The surface that this nanobody covered was a mostly hydrophobic patch of β-strands and neighbouring loops on a seed-plant protein, the aluminum induced protein with YGL and LRDR motifs. All the structures described here were predicted, and every effect on binding was inferred from how the modelled interface scored, with nothing measured.

The target sequence was: MLAVFEKTVANSPEALQSPHSSESAFALKDGSLATHFASVNPNSVTLNFGSSGFVAYSLDNPDPRVPRLFAVVDDIFCLFQGHIENLPFLKQQYGLNKITNEAIIVIEAYRTLRDRGPYPVDKVVRDFHGKFAFILFDSVKKTVFAAADADGSVPFFWGTDAEGHLVFSDNTEMVKKGCAKSYGPFPKGCFFTSSGGLRSFEHPKNELKPVPRVDSSGDVCGATFKVDAETKREGTKMPRVDSSQNWAGHI

The starting nanobody (VHH) was: QVQLQESGGGLVQAGGSLRLSCAASRSINNFLSTNWYRQPPGMQRELVATIVIGGFINYADSVKGRFTISRDRARNTVYLQMNSLKPEDTGVYYCNALDLDQVTGRPYLYWGQGTQVTVSS

Co-folded model of the target and the binder:
């Protein structure tokens, strides 16, 4: 799978950008990465969101242990990989009576955060027990929400392309084609939101420190992200009757 | 399973118009995308127009301003209105749909059989 979001939707972390961005391996402009994906994956589809970006994925499933799910509810799109092991609990928590899968649960959890606002995103994501990664796009609000499980159990990568767009994929070769050396693994036990950036749901009160990655050539190749025990995030942890105030650091 | 049936092809003079229809065997409301492709004589199939769930519409540069994709949810039908037709628009036109299996959460791609469009000079 591949997702690309333009800057009007999300800003990639600065630490993903490599100082070696002049490498001739930068091959791909707007739409060229989608065309490359289709050429490598002949049984694939692309959903183009106009000026917001696109998603592309293969209809073939190369690893049946990491199933792919896709859902759309009220113009909210979710690409999901893996499993959530506590679906019955989450169905009851979100009041879902109909046929439900992991991608729909993620959408309903997101809608609760967007519309009802008192719940911290880190608490919501922590309630998802399993081996997973997902990308959610709200096409009306122009918002991205992505996360990986606490153990980083499925392949999930992100980066910055030559046009400064945020890229996600489960395939390193695809990310390298779009981002050259400006990419890395999406950090385990973390989530990303358009408004809040990258945060840990395992350590929600701490900031994440970028650590540059070095490839076999000695070049800087994006970053990893580690919990910074020295730096604390300010946050509101209590919902209140007067909590009509905006939770700007979240969704 | 989804069945797709194209219609409305034919012979038309350059500068003329045609409206292609793609009728689906069931509701089109949850199709992730519906697309029109064409295959010119002796060439590979190419994307012409796409409509994505949520209302995103995109066209190939060669048809922008001349072709319009639309849908009628009540009739489960997707249309391609083709205006100012050129001899280069000649080919077999296919619709396809990307559907979501609500039980498995997996997408499936379905193709129509095609309809011939011939634009004479």
């Amino acid at each position: 799978m591949l997702a690309v979001f333009e800057k009007t939707v999300a800003n990639s972390p600065e630490a993903l950008q490599s100082p070696h961005s002049s490498e001739s391996a930068f091959a791909l402009k707007d739409g060229s990465l989608a065309t490359h994906f289709a050429s490598v994956n002949p049984n694939s589809v692309t959903l183009n969101f106009g000026s917001s970006g696109f998603v592309a994925y293969s209809l073939d499933n190369p690893d049946p242990r990491v199933p792919r799910l896709f859902a759309v509810v009220d113009d909210i799109f979710c690409l999901f990989q893996g499993h959530i092991e506590n679906l019955p609990f989450l169905k009851q928590q979100y009041g879902l009576n109909k046929i439900t899968n992991e991608a729909i649960i993620v959408i309903e959890a997101y809608r609760t955060l967007r519309d009802r606002g008192p719940y911290p995103v880190d608490k919501v994501v922590r309630d998802f027990h399993g081996k997973f990664a997902f990308i959610l796009f709200d096409s009306v609000k122009k918002t991205v929400f992505a996360a990986a499980d606490a153990d980083g159990s499925v392949p999930f990568f992100w980066g910055t392309d030559a046009e400064g767009h945020l890229v996600f994929s489960d395939n390193t070769e695809m990310v390298k084609k779009g981002c050259a050396k400006s990419y890395g693994p999406f950090p385990k036990g973390c989530f990303f939101t358009s408004s809040g950036g990258l945060r840990s749901f395992e350590h929600p009160k701490n900031e994440l420190k970028p650590v540059p990655r070095v490839d076999s050539s000695g070049d800087v190749c994006g970053a990893t992200f580690k919990v910074d025990a020295e730096t604390k995030r300010e946050g509101t942890k209590m919902p209140r009757v007067d909590s009509s105030q905006n939770w700007a650091g979240h969704i | 399973q989804v069945q797709l049936q194209e219609s409305g092809g034919g012979l038309v003079q350059a500068g003329g118009s045609l409206r292609l229809s793609c009728a689906a065997s069931r509701s089109i409301n949850n199709f992730l995308s519906t697309n029109w492709y064409r295959q010119p004589p002796g060439m590979q199939r190419e994307l012409v127009a796409t409509i994505v769930i949520g209302g995103f519409i995109n066209y190939a540069d060669s048809v922008k301003g001349r072709f319009t994709i639309s849908r009628d949810r009540a009739r489960n039908t997707v249309y391609l209105q083709m205006n100012s037709l050129k001899p280069e628009d000649t080919g077999v036109y296919y619709c396809n749909a990307l559907d979501l299996d609500q039980v498995t959460g997996r997408p499936y791609l379905y193709w129509g059989q095609g309809t011939q469009v011939t634009v004479s000079s």

Residues are numbered sequentially along each chain, without an antibody numbering scheme. In the starting model, binder Leu32 in CDR1 lay against target Leu47, Phe70 and Val72. From CDR2, Val52 met target Leu47, Ile53 met Val72 and Phe77, Phe56 met Phe49 and Ser139, and Asn58 hydrogen-bonded to the backbone of target Asn48. From CDR3, Leu98 and Leu109 shared target Val45, Pro107 covered Tyr57 and Leu59, and Leu100 rested on Phe70, whose backbone was hydrogen-bonded to that of binder Gly105. This design was the first lead, and each candidate was a mutation of the current lead.

Val103→Ala, in CDR3, ranked higher than the starting design. Neither valine nor alanine held a lasting contact with the target in this comparison, but binder Leu100 now reached target Ala71. Removing a branched side chain may have let the loop settle differently, so any benefit was probably indirect. The mutation was carried forward.

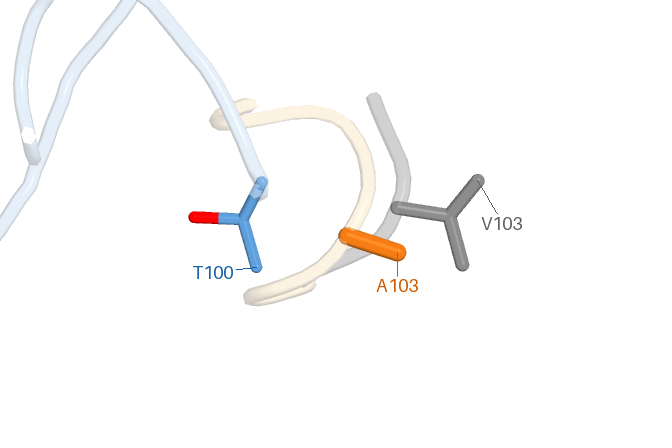
Binder Val103→Ala is shown near target Thr100, with the old side chain in gray, the new one in orange and the target in blue. These views use one predicted model apiece and draw its polar contacts as dashes; only those that persist from model to model count as bonds in the text.

Gln102→Arg, also in CDR3, was expected to hurt binding badly. The glutamine had only grazed target Asn101, yet with arginine the nanobody could not be placed reliably on the target. A longer, charged side chain may have been hard to accommodate at this edge of the site, although so light a contact did not explain so large a loss. The lead kept its glutamine.

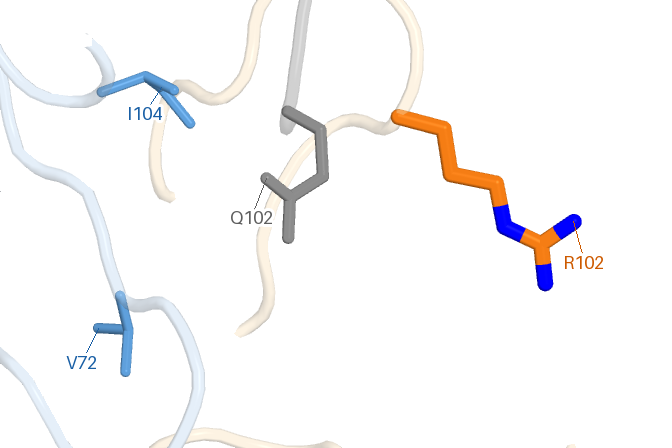
Binder Gln102→Arg is shown with target Val72 and Ile104.

With Arg106→Leu, the candidate ranked far below the current lead. This CDR3 arginine had no persistent partner on the target, and the leucine merely brushed target Arg68. Replacing a positive charge near another arginine might have seemed harmless, and the contacts did not account for the drop. Arg106 may have supported the loop's shape or suited a solvent-exposed position, and it stayed.

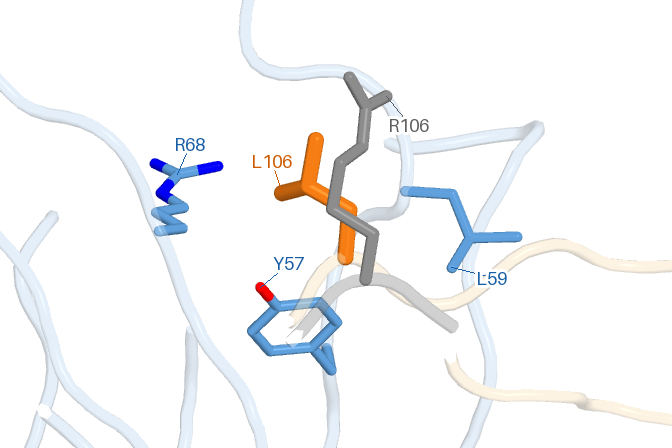
Binder Arg106→Leu is shown with target Tyr57, Leu59 and Arg68.

Asn29→Asp, in CDR1, was superior to the current lead by the score. The mutation added a negative charge while keeping nearly the same shape. Neither residue engaged the target consistently, so the contacts offered no explanation, and an effect on overall charge or on the loop's conformation could only be guessed at. The new lead carried both Ala103 and Asp29.

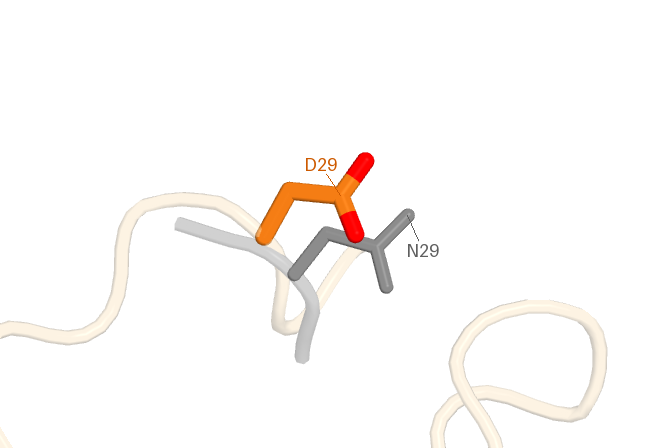
Binder Asn29→Asp is shown, with no target residue close enough to be drawn.

Gly105→Ala left the ranking essentially unchanged. The backbone hydrogen bond between this CDR3 position and target Phe70 survived, and the added methyl group touched target Leu69. There was apparently room for a very small side chain, but the extra contact brought no clear advantage. The current lead retained glycine.

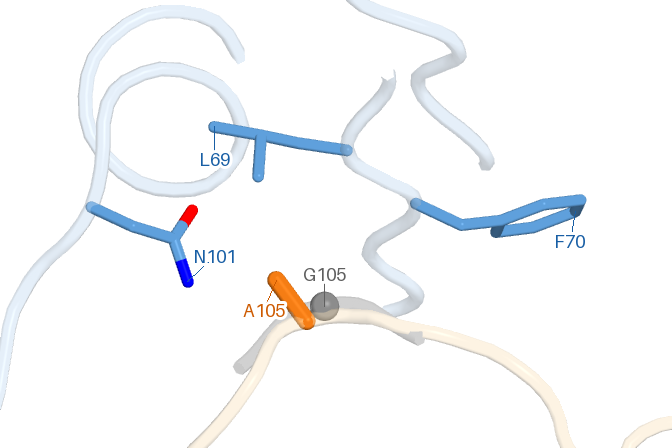
Binder Gly105→Ala is shown with target Leu69, Phe70 and Asn101.

Leu98→Phe, near the base of CDR3, proved far inferior by the score. Leucine had rested on target Val45, while phenylalanine spread across Val45, Leu47 and Phe70, and binder Leu109 picked up target Ser44. However, the backbone bond from binder Gly105 to target Phe70 disappeared, as did a contact that binder Val52 made with target Phe49 in the current lead. The ring probably acted as a wedge, gaining hydrophobic surface for itself while displacing its neighbours. Leucine was kept.

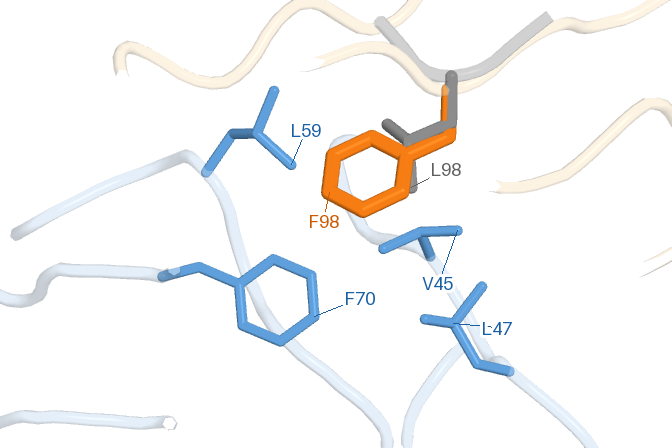
Binder Leu98→Phe is shown with target Val45, Leu47, Leu59 and Phe70.

The candidate carrying Leu100→Ile ranked much lower than the current lead. In CDR3, leucine had reached both target Phe70 and Ala71, whereas isoleucine reached only Phe70. Binder Leu32 gained contact with target Leu47 and Phe77, and binder Val52 lost target Phe49. The two isomers are similarly hydrophobic, but isoleucine branches closer to the backbone, which suggested that shape mattered here and that the interface had shifted around a poorer fit. The mutation was dropped.

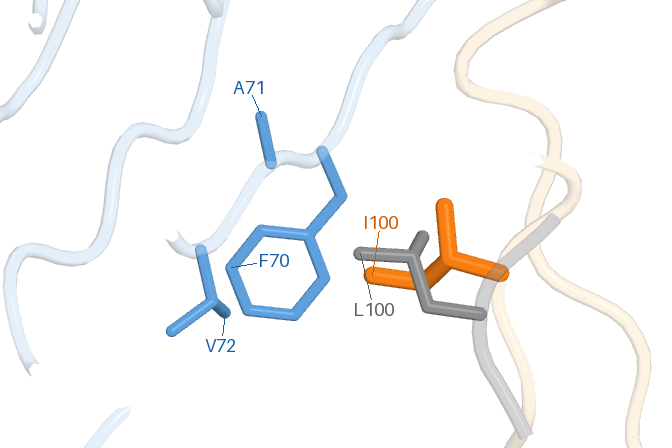
Binder Leu100→Ile is shown with target Phe70, Ala71 and Val72.

Gln102→Trp was expected to hurt severely. In the current lead, the glutamine lightly touched target Val72, Asn101 and Ile104, and with tryptophan the prediction gave no trustworthy arrangement of the complex. Arginine and tryptophan differ greatly in chemistry, but both are larger than glutamine, so limited room was a plausible common cause. Gln102 remained.

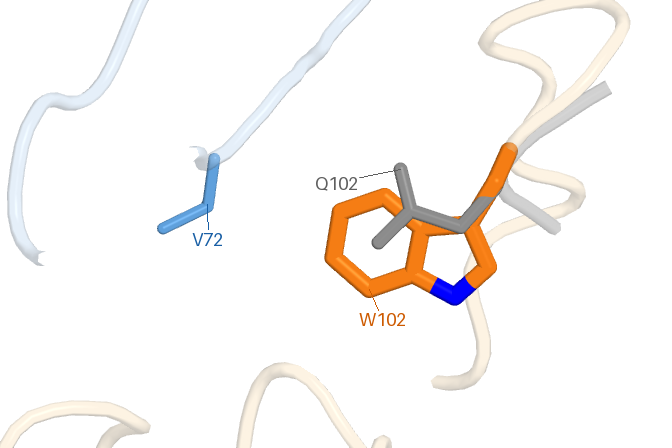
Binder Gln102→Trp is shown with target Val72.

In CDR2, Phe56→Trp sent the candidate far down the ranking. Phenylalanine had sat against target Phe49 and Ser139, but the tryptophan variant had no dependable docked position from which to read new contacts. Keeping an aromatic ring was not enough, perhaps because the broader indole did not fit the same space. The lead kept Phe56.

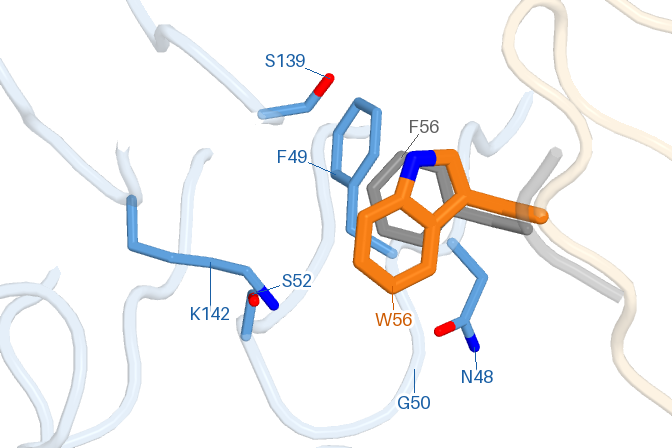
Binder Phe56→Trp is shown with target Asn48, Phe49, Gly50, Ser52, Ser139 and Lys142.

Gly105→Pro was also much inferior by the score. Glycine had formed the backbone bond with target Phe70, and with proline the placement of the nanobody became uncertain. Proline has no amide hydrogen to donate and sharply restricts backbone angles, and either property could have disrupted a pairing that alanine had preserved. The candidate was set aside.

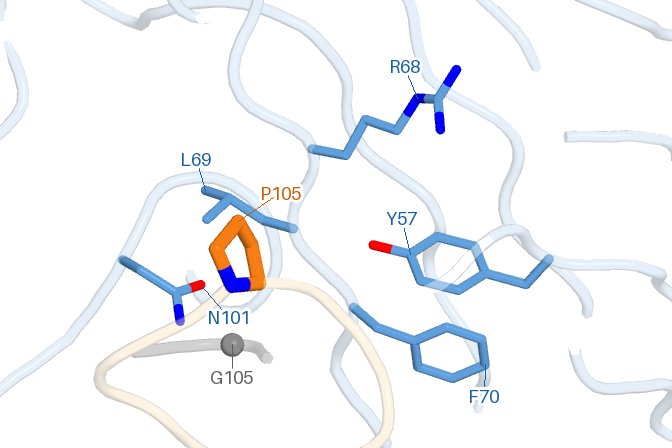
Binder Gly105→Pro, laid onto the earlier design's pose, is shown with target Tyr57, Arg68, Leu69, Phe70 and Asn101.

Leu32→Tyr, in CDR1, ranked lower than the current lead. Tyrosine kept leucine's contacts with target Phe70 and Val72, added Ala71, and hydrogen-bonded to the backbone of Val72. Binder Leu98 also gained target Phe70, and the backbone of binder Gly105 bonded to target Asn101. Against these gains, binder Leu100 lost both Phe70 and Ala71, and binder Val52 lost Phe49. The tyrosine seemed to take over the surface that Leu100 had occupied, and the new hydrogen bonds did not appear to repay that loss. Leu32 stayed.

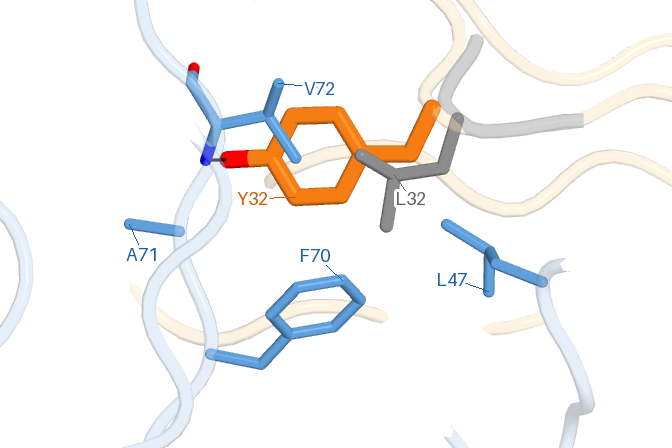
Binder Leu32→Tyr is shown with target Leu47, Phe70, Ala71 and Val72.

For Asn58→Ile, in CDR2, the expectation was that binding would be greatly hurt. Asparagine had lain against target Asn48 and hydrogen-bonded to its backbone, while the isoleucine variant yielded no convincing complex. A hydrocarbon side chain cannot make that bond, and it may have left a polar backbone group on the target without a partner. The lead kept Asn58.

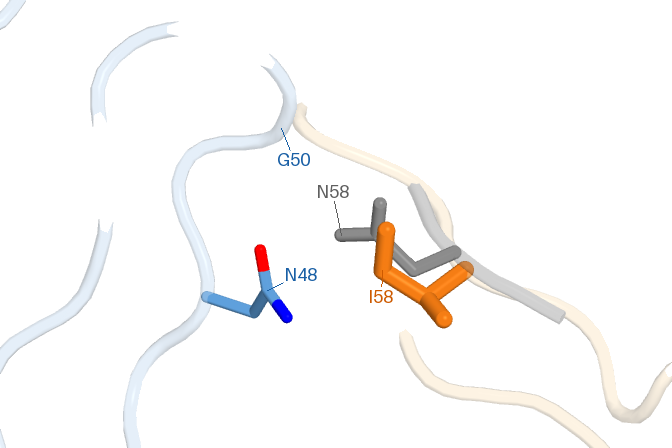
Binder Asn58→Ile is shown with target Asn48 and Gly50.

Ile57→Thr, one position earlier in CDR2, ranked far lower than the current lead. Neither side chain had a regular contact with the target, but binder Asn58 lost its hydrogen bond to target Asn48, and binder Leu109 came away from target Val45. Isoleucine may have helped hold this segment in place through packing within the nanobody, which the smaller, polar threonine could not match. It was retained.

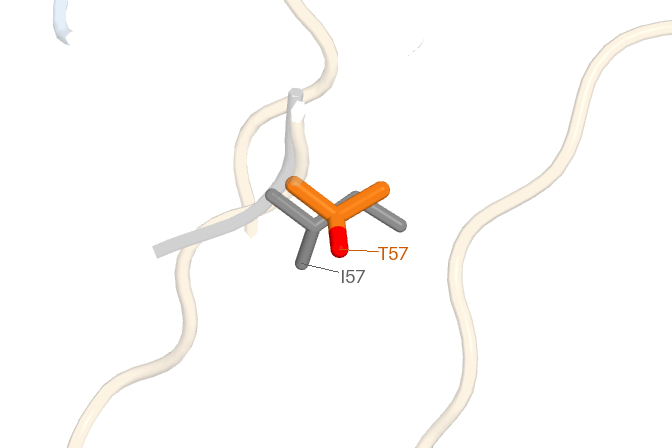
Binder Ile57→Thr is shown, with no target residue near enough to appear.

Pro107→Val, in CDR3, was expected to help binding. Valine preserved proline's contacts with target Tyr57 and Leu59 and extended to Phe70, while binder Gln102 gained a hydrogen bond to the backbone of target Val72. A compact, branched hydrophobic group suited this cluster of aromatic and aliphatic side chains, and removing the proline ring may also have let the loop adjust. This candidate became the current lead, with Val107 joining Asp29 and Ala103.

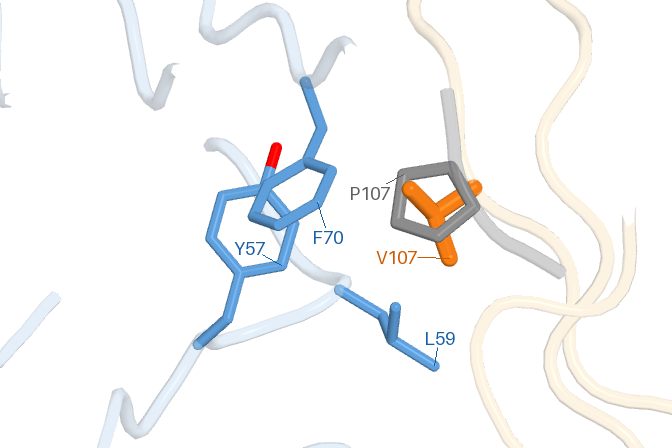
Binder Pro107→Val is shown with target Tyr57, Leu59 and Phe70.

Gly105→Lys was inferior by the score, and by a wide margin. The current lead had the backbone bond to target Phe70, whereas the lysine variant could not be docked with any certainty. Unlike proline, lysine has an amide hydrogen, so its length or charge was the likelier problem. Together with the neutral alanine result, this suggested that the position needed both a small side chain and a backbone free to pair. Glycine stayed.

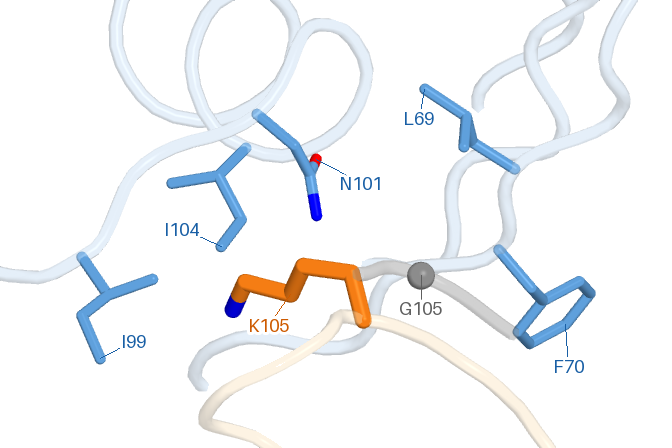
Binder Gly105→Lys, laid onto the earlier design's pose, is shown with target Leu69, Phe70, Ile99, Asn101 and Ile104.

The best design overall was Asn29→Asp + Val103→Ala + Pro107→Val, which ranked far higher than the start and had a confidently predicted interface. In its model, binder Ala103 lay against target Ile99, and the backbone of binder Gln102 bonded to target Asn101.

Its sequence was: QVQLQESGGGLVQAGGSLRLSCAASRSIDNFLSTNWYRQPPGMQRELVATIVIGGFINYADSVKGRFTISRDRARNTVYLQMNSLKPEDTGVYYCNALDLDQATGRVYLYWGQGTQVTVSS

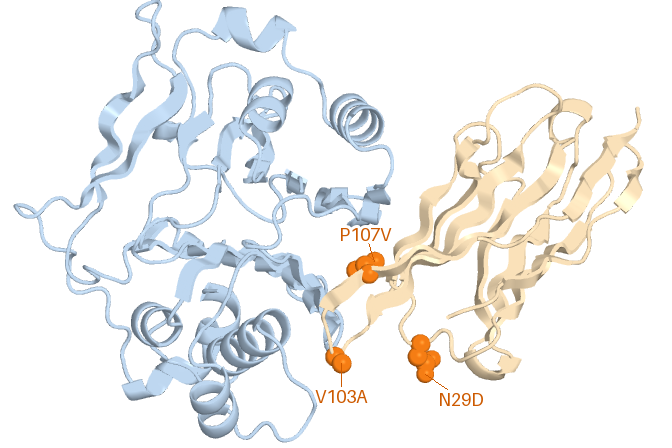
The whole final complex is shown with the target in pale blue, the binder in pale orange and the side chains that differ from the start as orange spheres.

The predictions favored a binder that covered this target's hydrophobic strands with closely fitted, moderately sized side chains. Binder Leu32, Leu100 and Val107 surrounded target Phe70, Leu98 and Leu109 covered Val45, and Phe56 met Phe49. Binder Val52 and Ile53 completed the patch over target Leu47, Val72 and Phe77, although neither was varied. The preferred polar anchors were binder Asn58 at the backbone of target Asn48, Gln102 at the backbone of Val72, and glycine (or about equally alanine) at binder position 105, paired with the backbone of Phe70. Binder Asp29, Ala103, Ile57 and Arg106 were also favored despite having little or no direct contact.

The changes to avoid, according to these models, were larger aromatics at binder positions 32, 56 and 98, isoleucine at 58 or 100, bigger side chains at 102, and proline or lysine at 105. Added contacts were favored only when the surrounding packing and backbone hydrogen bonds stayed intact.